# Reading a Basic, Cysteine-Bearing Surface: A Minibinder Against CopZ

The target is the copper chaperone CopZ from the Terrabacteria group, a small protein that carries copper using a pair of cysteines. The site beside those cysteines poses a mixed chemical problem. Positive charges stand close to a histidine, a methionine and small, nearly featureless residues, so no single kind of side chain can suit all of it.

Target sequence: MESTIKIEGMTCKHCQMRVEKTLSSLDGVEKVTVDLEKGLAHVQSNTSLNETILKEKIDDAGYKVISIE

The binder is an 83-residue minibinder built of helices.

Starting binder sequence: SEEIREKLIRIFEKYEPEMADHVKHMNPINLEDMAVTFAVIYLKTGSKEAAAEWVANNPEEVLDIAEEYKDQKDYYKRILLNL

This is the structural model for those sequences.
Amino acid sequence: MESTIKIEGMTCKHCQMRVEKTLSSLDGVEKVTVDLEKGLAHVQSNTSLNETILKEKIDDAGYKVISIE
Amino acid sequence: SEEIREKLIRIFEKYEPEMADHVKHMNPINLEDMAVTFAVIYLKTGSKEAAAEWVANNPEEVLDIAEEYKDQKDYYKRILLNL
């Protein structure tokens, strides 16, 4: 399964690394790829992602989820 | 943590100008990790320039070192603020 997450506040490679680490910690996530210029994180998972937990973890990391597709 | 941001901006403006702009907008969690790691590398090298270059070029390791030293964050933040 693949999800595309639009994230506000992810502006540099250091921000990218924090987001990648946060998303990689979620249950079922197998791979995370970030497009920093577009502010997108592409998540490959073996289960459906819990959007509430995902948004909470990203908020705790200091960023904001704009959309999940 | 605005004291930390201003200190890092002044250091990066001198040695890694592109990082200074990123630090201006960096969230407090990443800012703290950068501050801790900067201080760790500074103590190892004795050089603000070397620490700035290292932090700018090693984004994943910034997080790893900050996690390694998480129980000593106040000490390393104080080191940074006194530079």

On the target, Lys13, Arg18 and Lys21 supply the positive charge. His14, Cys15 and Met17 share their helix, Thr11 and Cys12 lie in the loop before it, and Asp60, Ala61, Gly62 and Tyr63 form a second patch. A binder has to decide where to place charge and where to place nonpolar surface.

Every structure here is a computed model, and every verdict on binding is a computed judgment, not a measurement.

Each step tests replacements on the best design so far, called the parent. The first parent has no trustworthy modelled pose, so its contacts cannot be described. Try to guess each outcome before reading it.

## Step 1: M34S, P59S, E60F

Met34 sits on the binder's helix 3, and Pro59 and Glu60 sit on helix 5. What they touch in the parent is unknown. The replacements put small, polar serines at 34 and 59 and a large aromatic ring at 60.

The thing to know about M34S, P59S and E60F together is that they are predicted to weaken the interaction with the target. The parent stays as it was.

The new model has no reliable pose either, so the contacts cannot explain the result.

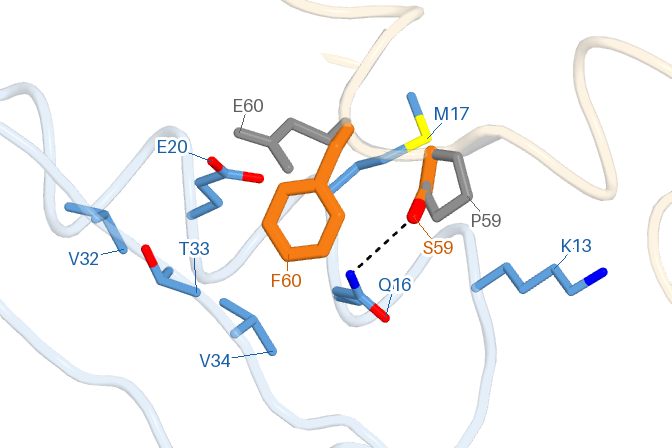
P59S and E60F, with the old binder laid onto the new pose: old side chains gray, new ones orange, and target residues Lys13, Gln16, Met17, Glu20, Val32, Thr33 and Val34 blue. Here and below, any dashes link polar atoms that lie close in one sampled model; the text goes by what most predictions agree on, which may be fewer bonds.

## Step 2: M34V, T37G, E60K

The parent is still the starting design, so the old contacts of Met34, Thr37 and Glu60 remain unknown. This set trims 34 to valine, strips 37 to glycine and reverses the charge at 60.

I'd call M34V, T37G and E60K, taken together, a predicted winner for binding the target. This design becomes the parent.

A confident pose now appears. Val34 rests on the target's His14, Lys60 lies along Met17, and Gly37 has no lasting contact. Val34 probably helps by offering compact nonpolar surface to His14, but the three replacements are not separated.

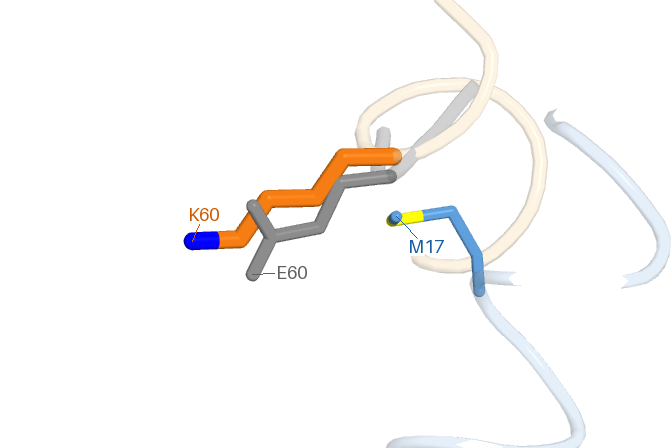
E60K, drawn with target residue Met17.

## Step 3: V55S, P59K, L63F

Val55, on helix 4, hydrogen-bonds to the target's His14 through its backbone. Pro59 sits against Lys13 and His14. Leu63, also on helix 5, covers Met17, Arg18 and Lys21.

Incorporating V55S, P59K and L63F is expected to reduce affinity by a large margin. The parent is kept.

The model loses its dependable pose, so no new contacts can be read. One likely cost is at 59, where a long charged chain replaces proline's compact nonpolar surface.

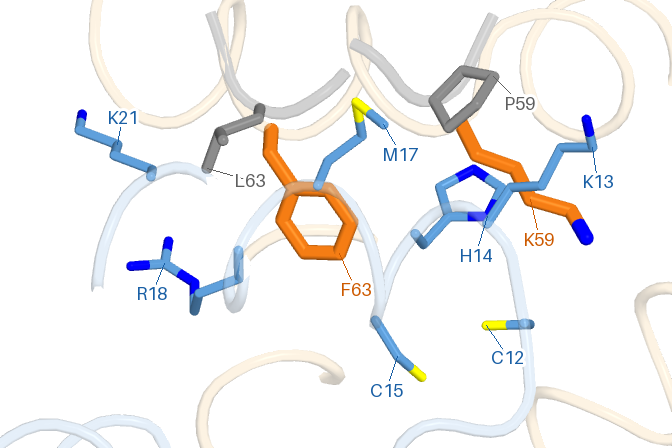
L63F and P59K, with the variant laid onto the earlier design's pose; target residues Cys12, Lys13, His14, Cys15, Met17, Arg18 and Lys21 are drawn.

## Step 4: H22D, K60Q, V62A

His22, on helix 2, touches the target's Cys12. Lys60 lies along Met17, and Val62 presses on His14.

The binder with H22D, K60Q and V62A is predicted to underperform the parent badly. The parent is kept.

Again there is no reliable pose. Ala62 has less nonpolar surface to offer His14 than Val62 does, which may contribute, but the set cannot say which replacement matters most.

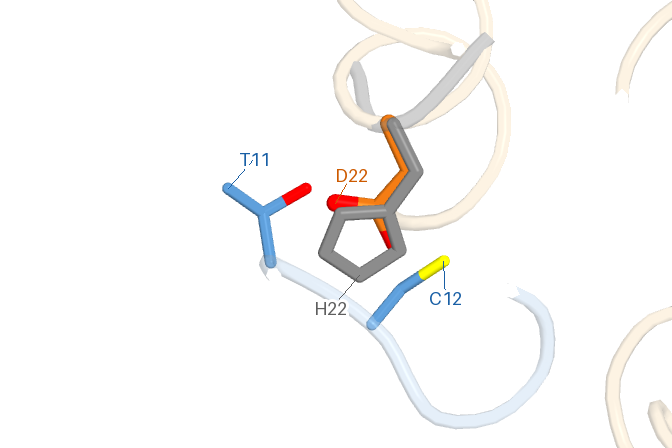
H22D, with the variant laid onto the earlier design's pose; target residues Thr11 and Cys12 are drawn.

## Step 5: L63V, E67D

Leu63 covers Met17, Arg18 and Lys21. Glu67, one turn further along helix 5, contacts Lys21 and forms a salt bridge with it. Both replacements keep the chemical character and shorten the side chain.

As a result of L63V and E67D, affinity toward the target is predicted to be gained, and by a large margin. This design becomes the parent.

Val63 keeps all three of Leu63's contacts. Asp67 now forms salt bridges with both Arg18 and Lys21, a plausible source of the gain because an acid is paired with two bases. Elsewhere, the side chain of the binder's Asn30 moves its hydrogen bond from the backbone of His14 to that of Cys15, and also packs there. Pro59 adds Met17 to its contacts, while Asn27 loses a hydrogen bond to Tyr63.

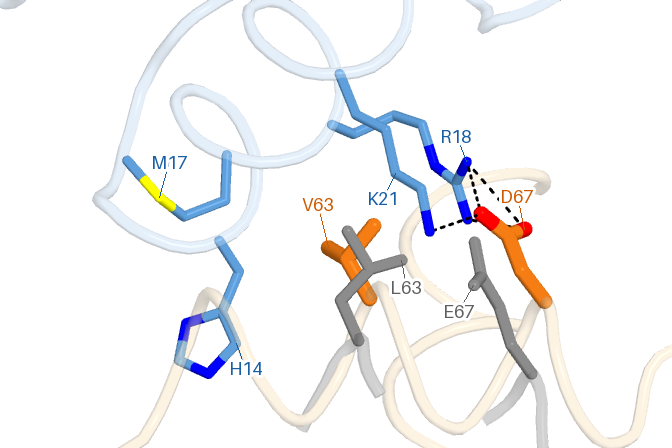
L63V and E67D, drawn with target residues His14, Met17, Arg18 and Lys21.

## Step 6: V34T, K60W, V63D

Val34 rests on His14, Lys60 on Met17, and Val63 on Met17, Arg18 and Lys21. The set brings in a polar threonine, a bulky tryptophan and an acid.

In our computational screen, V34T, K60W and V63D were predicted to weaken binding severely. The parent is kept.

No confident pose survives. Asp63 might look attractive beside two basic residues, but it gives up the nonpolar surface that valine offers, and this is a likely part of the loss.

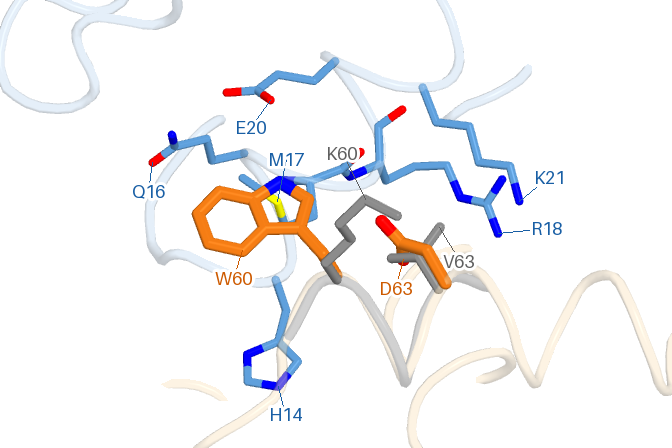
V63D and K60W, with the variant laid onto the earlier design's pose; target residues His14, Gln16, Met17, Arg18, Glu20 and Lys21 are drawn.

## Step 7: I29R, V55Q, A66G

Ile29, at the start of helix 3, packs against the target's Ala61. Val55 supplies its backbone hydrogen bond to His14, and Ala66 only grazes Arg18.

The thing to know about I29R, V55Q and A66G as a set is that they are predicted to weaken the interaction with the target greatly. The parent is kept.

Here the pose can still be read. Arg29 leaves Ala61 and lies against Arg18, placing two positive charges side by side, which probably hurts. Gln55 keeps the backbone hydrogen bond, Gly66 has no stable contact, and Asn30 loses its contacts with Cys15.

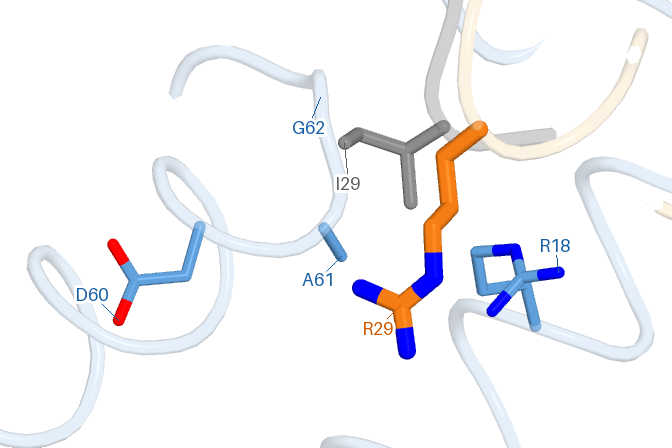
I29R, drawn with target residues Arg18, Asp60, Ala61 and Gly62.

## Step 8: V55T, A56L

Val55 hydrogen-bonds to His14 through its backbone, and its neighbor Ala56 makes only slight contact with the same histidine.

I'd call V55T plus A56L a predicted loser for binding the target. The parent is kept.

Thr55 keeps the backbone hydrogen bond, and Leu56 touches His14 as lightly as alanine did. The contacts do not explain the result.

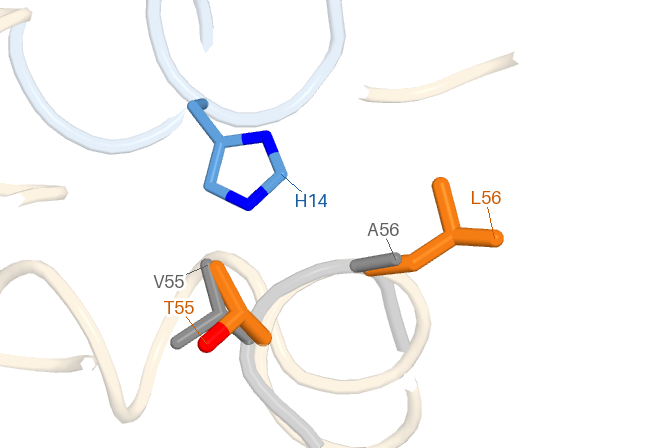
V55T and A56L, drawn with target residue His14.

## Step 9: M19L, H22E, G37Y

Met19, on helix 2, packs against His14. His22 touches Cys12, and Gly37 has no lasting contact with the target.

Incorporating M19L, H22E and G37Y is expected to reduce affinity. The parent is kept.

Leu19 now only skims His14. Glu22 still reaches Cys12, and Tyr37 finds nothing steady despite its size. Asn30 loses Cys15, and Val34 loses His14. The thinner contact around His14 and Cys15 fits the weaker prediction, but it cannot be traced to one replacement.

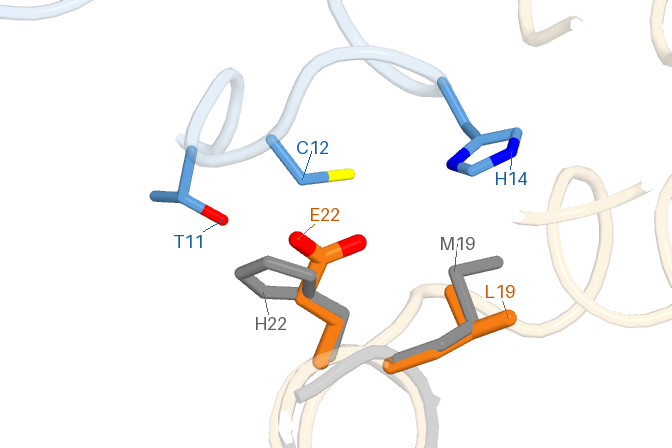
H22E and M19L, drawn with target residues Thr11, Cys12 and His14.

## Step 10: H22T, N30T, V63D

His22 touches Cys12. Asn30, on helix 3, packs on Cys15 and uses its side chain to hydrogen-bond to that residue's backbone. Val63 covers Met17, Arg18 and Lys21.

The binder with H22T, N30T and V63D is predicted to fall far short of the parent, which is kept.

The reliable pose is gone. Asp63 again replaces a nonpolar side chain with a charged one, a likely contributor, though Thr22 and Thr30 arrive with it.

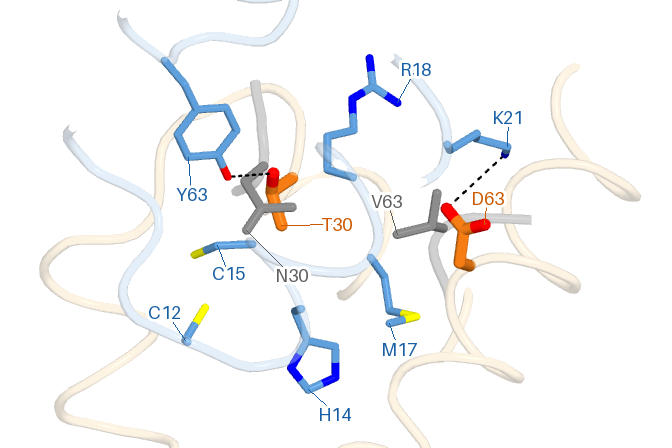
N30T and V63D, drawn with target residues Cys12, His14, Cys15, Met17, Arg18, Lys21 and Tyr63.

## Step 11: A66D, D67N

Ala66 grazes Arg18, while Asp67 forms salt bridges with Arg18 and Lys21. The pair adds an acid at 66 and removes one at 67.

As a result of A66D and D67N, affinity toward the target is predicted to be lost, and heavily. The parent is kept.

No trustworthy pose remains. Asn67 is neutral and cannot form those salt bridges. An acid one residue earlier does not appear to make up for it.

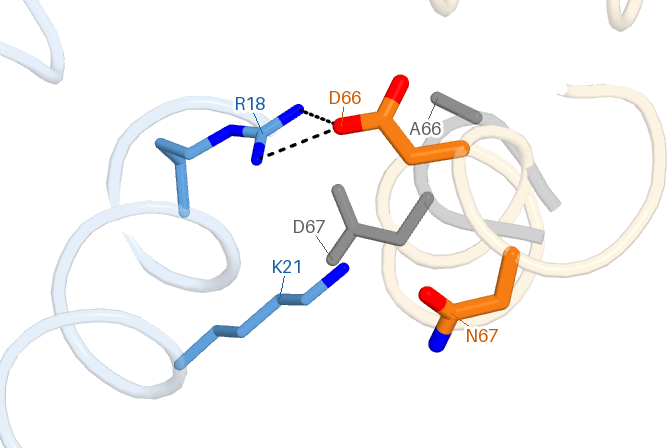
D67N and A66D, drawn with target residues Arg18 and Lys21.

## Step 12: M26V, P59D

Met26, in the loop before helix 3, packs on His14. Pro59 touches Lys13, His14 and Met17.

In our computational screen, M26V and P59D were predicted to weaken binding by a wide margin. The parent is kept.

The pose is no longer dependable. Asp59 carries the charge opposite to Lys13's, yet proline's nonpolar surface is lost, and that may matter more. M26V could also share the blame.

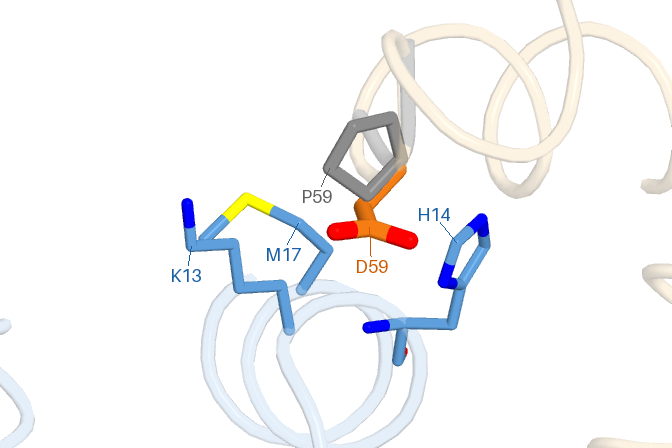
P59D, with the variant laid onto the earlier design's pose; target residues Lys13, His14 and Met17 are drawn.

## Step 13: I29F, D33K, V62A

Ile29 packs against Ala61, Asp33 on helix 3 forms a salt bridge with Arg18, and Val62 presses on His14.

The thing to know about I29F, D33K and V62A in combination is that they are predicted to weaken the interaction with the target strongly. The parent is kept.

No confident pose is left. Lys33 removes the partner of Arg18 and substitutes a like charge, a probable cost alongside the other two changes.

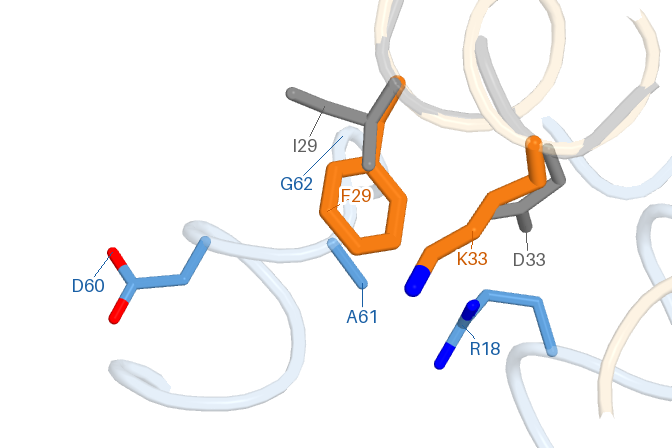
I29F and D33K, with the variant laid onto the earlier design's pose; target residues Arg18, Asp60, Ala61 and Gly62 are drawn.

## Step 14: I29F, D33Y, A56S

Ile29 and Asp33 have the same partners as before, Ala61 and Arg18. Ala56 makes only slight contact with His14.

I'd call I29F, D33Y and A56S together a clear predicted loser for binding the target. The parent is kept.

The pose is again unreliable. Tyr33 is neutral, so the salt bridge to Arg18 cannot form, which plausibly contributes to the loss.

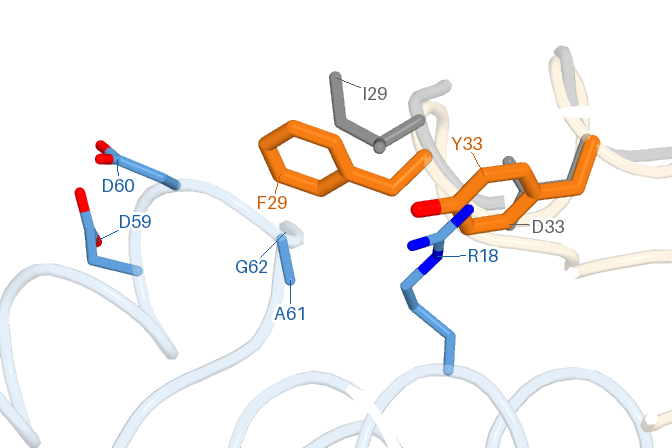
I29F and D33Y, with the variant laid onto the earlier design's pose; target residues Arg18, Asp59, Asp60, Ala61 and Gly62 are drawn.

## Step 15: H22D, P28A, N30V

His22 touches Cys12, and Pro28, at the start of helix 3, has no lasting contact. Asn30 packs on Cys15 and hydrogen-bonds to its backbone.

Incorporating H22D, P28A and N30V is expected to boost affinity. This design becomes the parent.

Val30 gives up the hydrogen bond but packs on His14, Cys15, Arg18 and Tyr63. This wider nonpolar contact is the likeliest visible reason for the gain, though the set is not separated. Asp22 still touches Cys12, Ala28 touches nothing steadily, Met26 gains Cys12, and Asn27 no longer packs on Gly62.

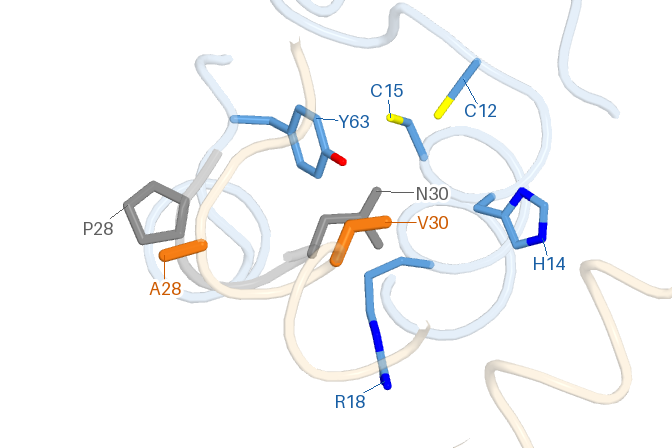
N30V and P28A, drawn with target residues Cys12, His14, Cys15, Arg18 and Tyr63.

## Step 16: V30I, V62I, A66L

Val30 packs on His14, Cys15, Arg18 and Tyr63. Val62 presses on His14, and Ala66 grazes Arg18. All three replacements add nonpolar bulk.

The binder with V30I, V62I and A66L is predicted to underperform the parent, which is kept.

Ile30 retains only His14, Ile62 keeps its contact there, and Leu66 has no steady partner. Val63 gains backbone hydrogen bonds to Arg18 and Lys21 but no longer packs on Lys21. Val34 loses His14, and Asp67 loses its salt bridge with Arg18. The added bulk may fit poorly and disturb its neighbors.

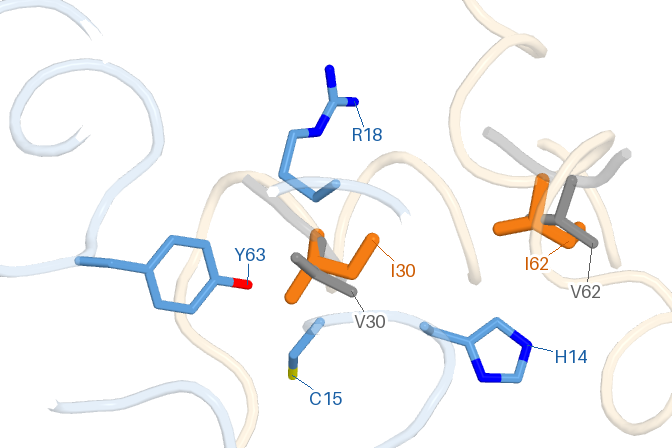
V30I and V62I, drawn with target residues His14, Cys15, Arg18 and Tyr63.

## The best design

The overall best is the design from Step 15, predicted to bind far better than the starting one.

Final binder sequence: SEEIREKLIRIFEKYEPEMADDVKHMNAIVLEDVAVGFAVIYLKTGSKEAAAEWVANNPKEVVDIADEYKDQKDYYKRILLNL

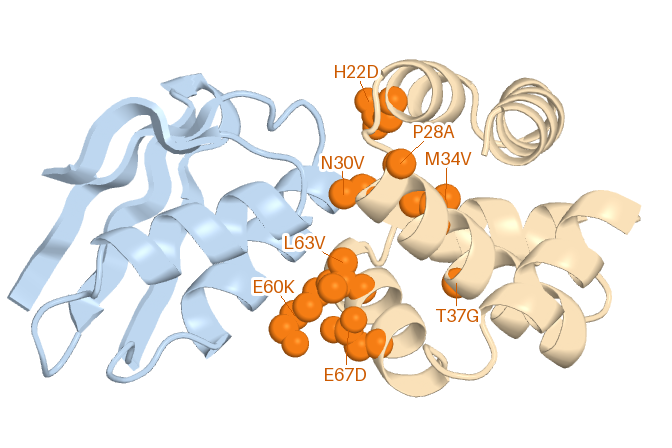
The whole final complex, with the target pale blue, the binder pale orange, and the side chains that differ from the start shown as orange spheres.

## What this target wants from a binder

The predictions favor compact nonpolar side chains around His14 and Met17. Valine serves at 30, 34, 62 and 63, and proline at 59. Polar or charged substitutes at 34, 59 and 63 all appear in weaker sets, as do the bulkier Phe63, Ile30 and Ile62. Met19 and Met26 also cover His14, and Ile29 covers Ala61.

They also favor acids facing the basic residues. Asp33 pairs with Arg18, Asp64 with Lys21, and Asp67 with both. Sets that remove the charge at 33 or 67 do far worse, while position 64 is never varied. An acid is not welcome everywhere near positive charge: Asp59 and Asp63 both appear in losing sets.

Two positions work through hydrogen bonds. Asn27 uses its side chain to reach the backbone of Ala61 and Gly62, and residue 55 uses its own backbone to reach His14. Even so, every replacement of Val55 sits in a weaker set, including two that keep the bond.

Some positions stay unresolved. Asp22 appears in both a losing and a winning set, and Lys60 is supported only in company. What to avoid, on these predictions, is positive charge facing Arg18, polar groups in the nonpolar patch, and extra bulk where valine already fits. Because nearly all of these replacements were tested in groups, treat each lesson as a strong hint and test it singly.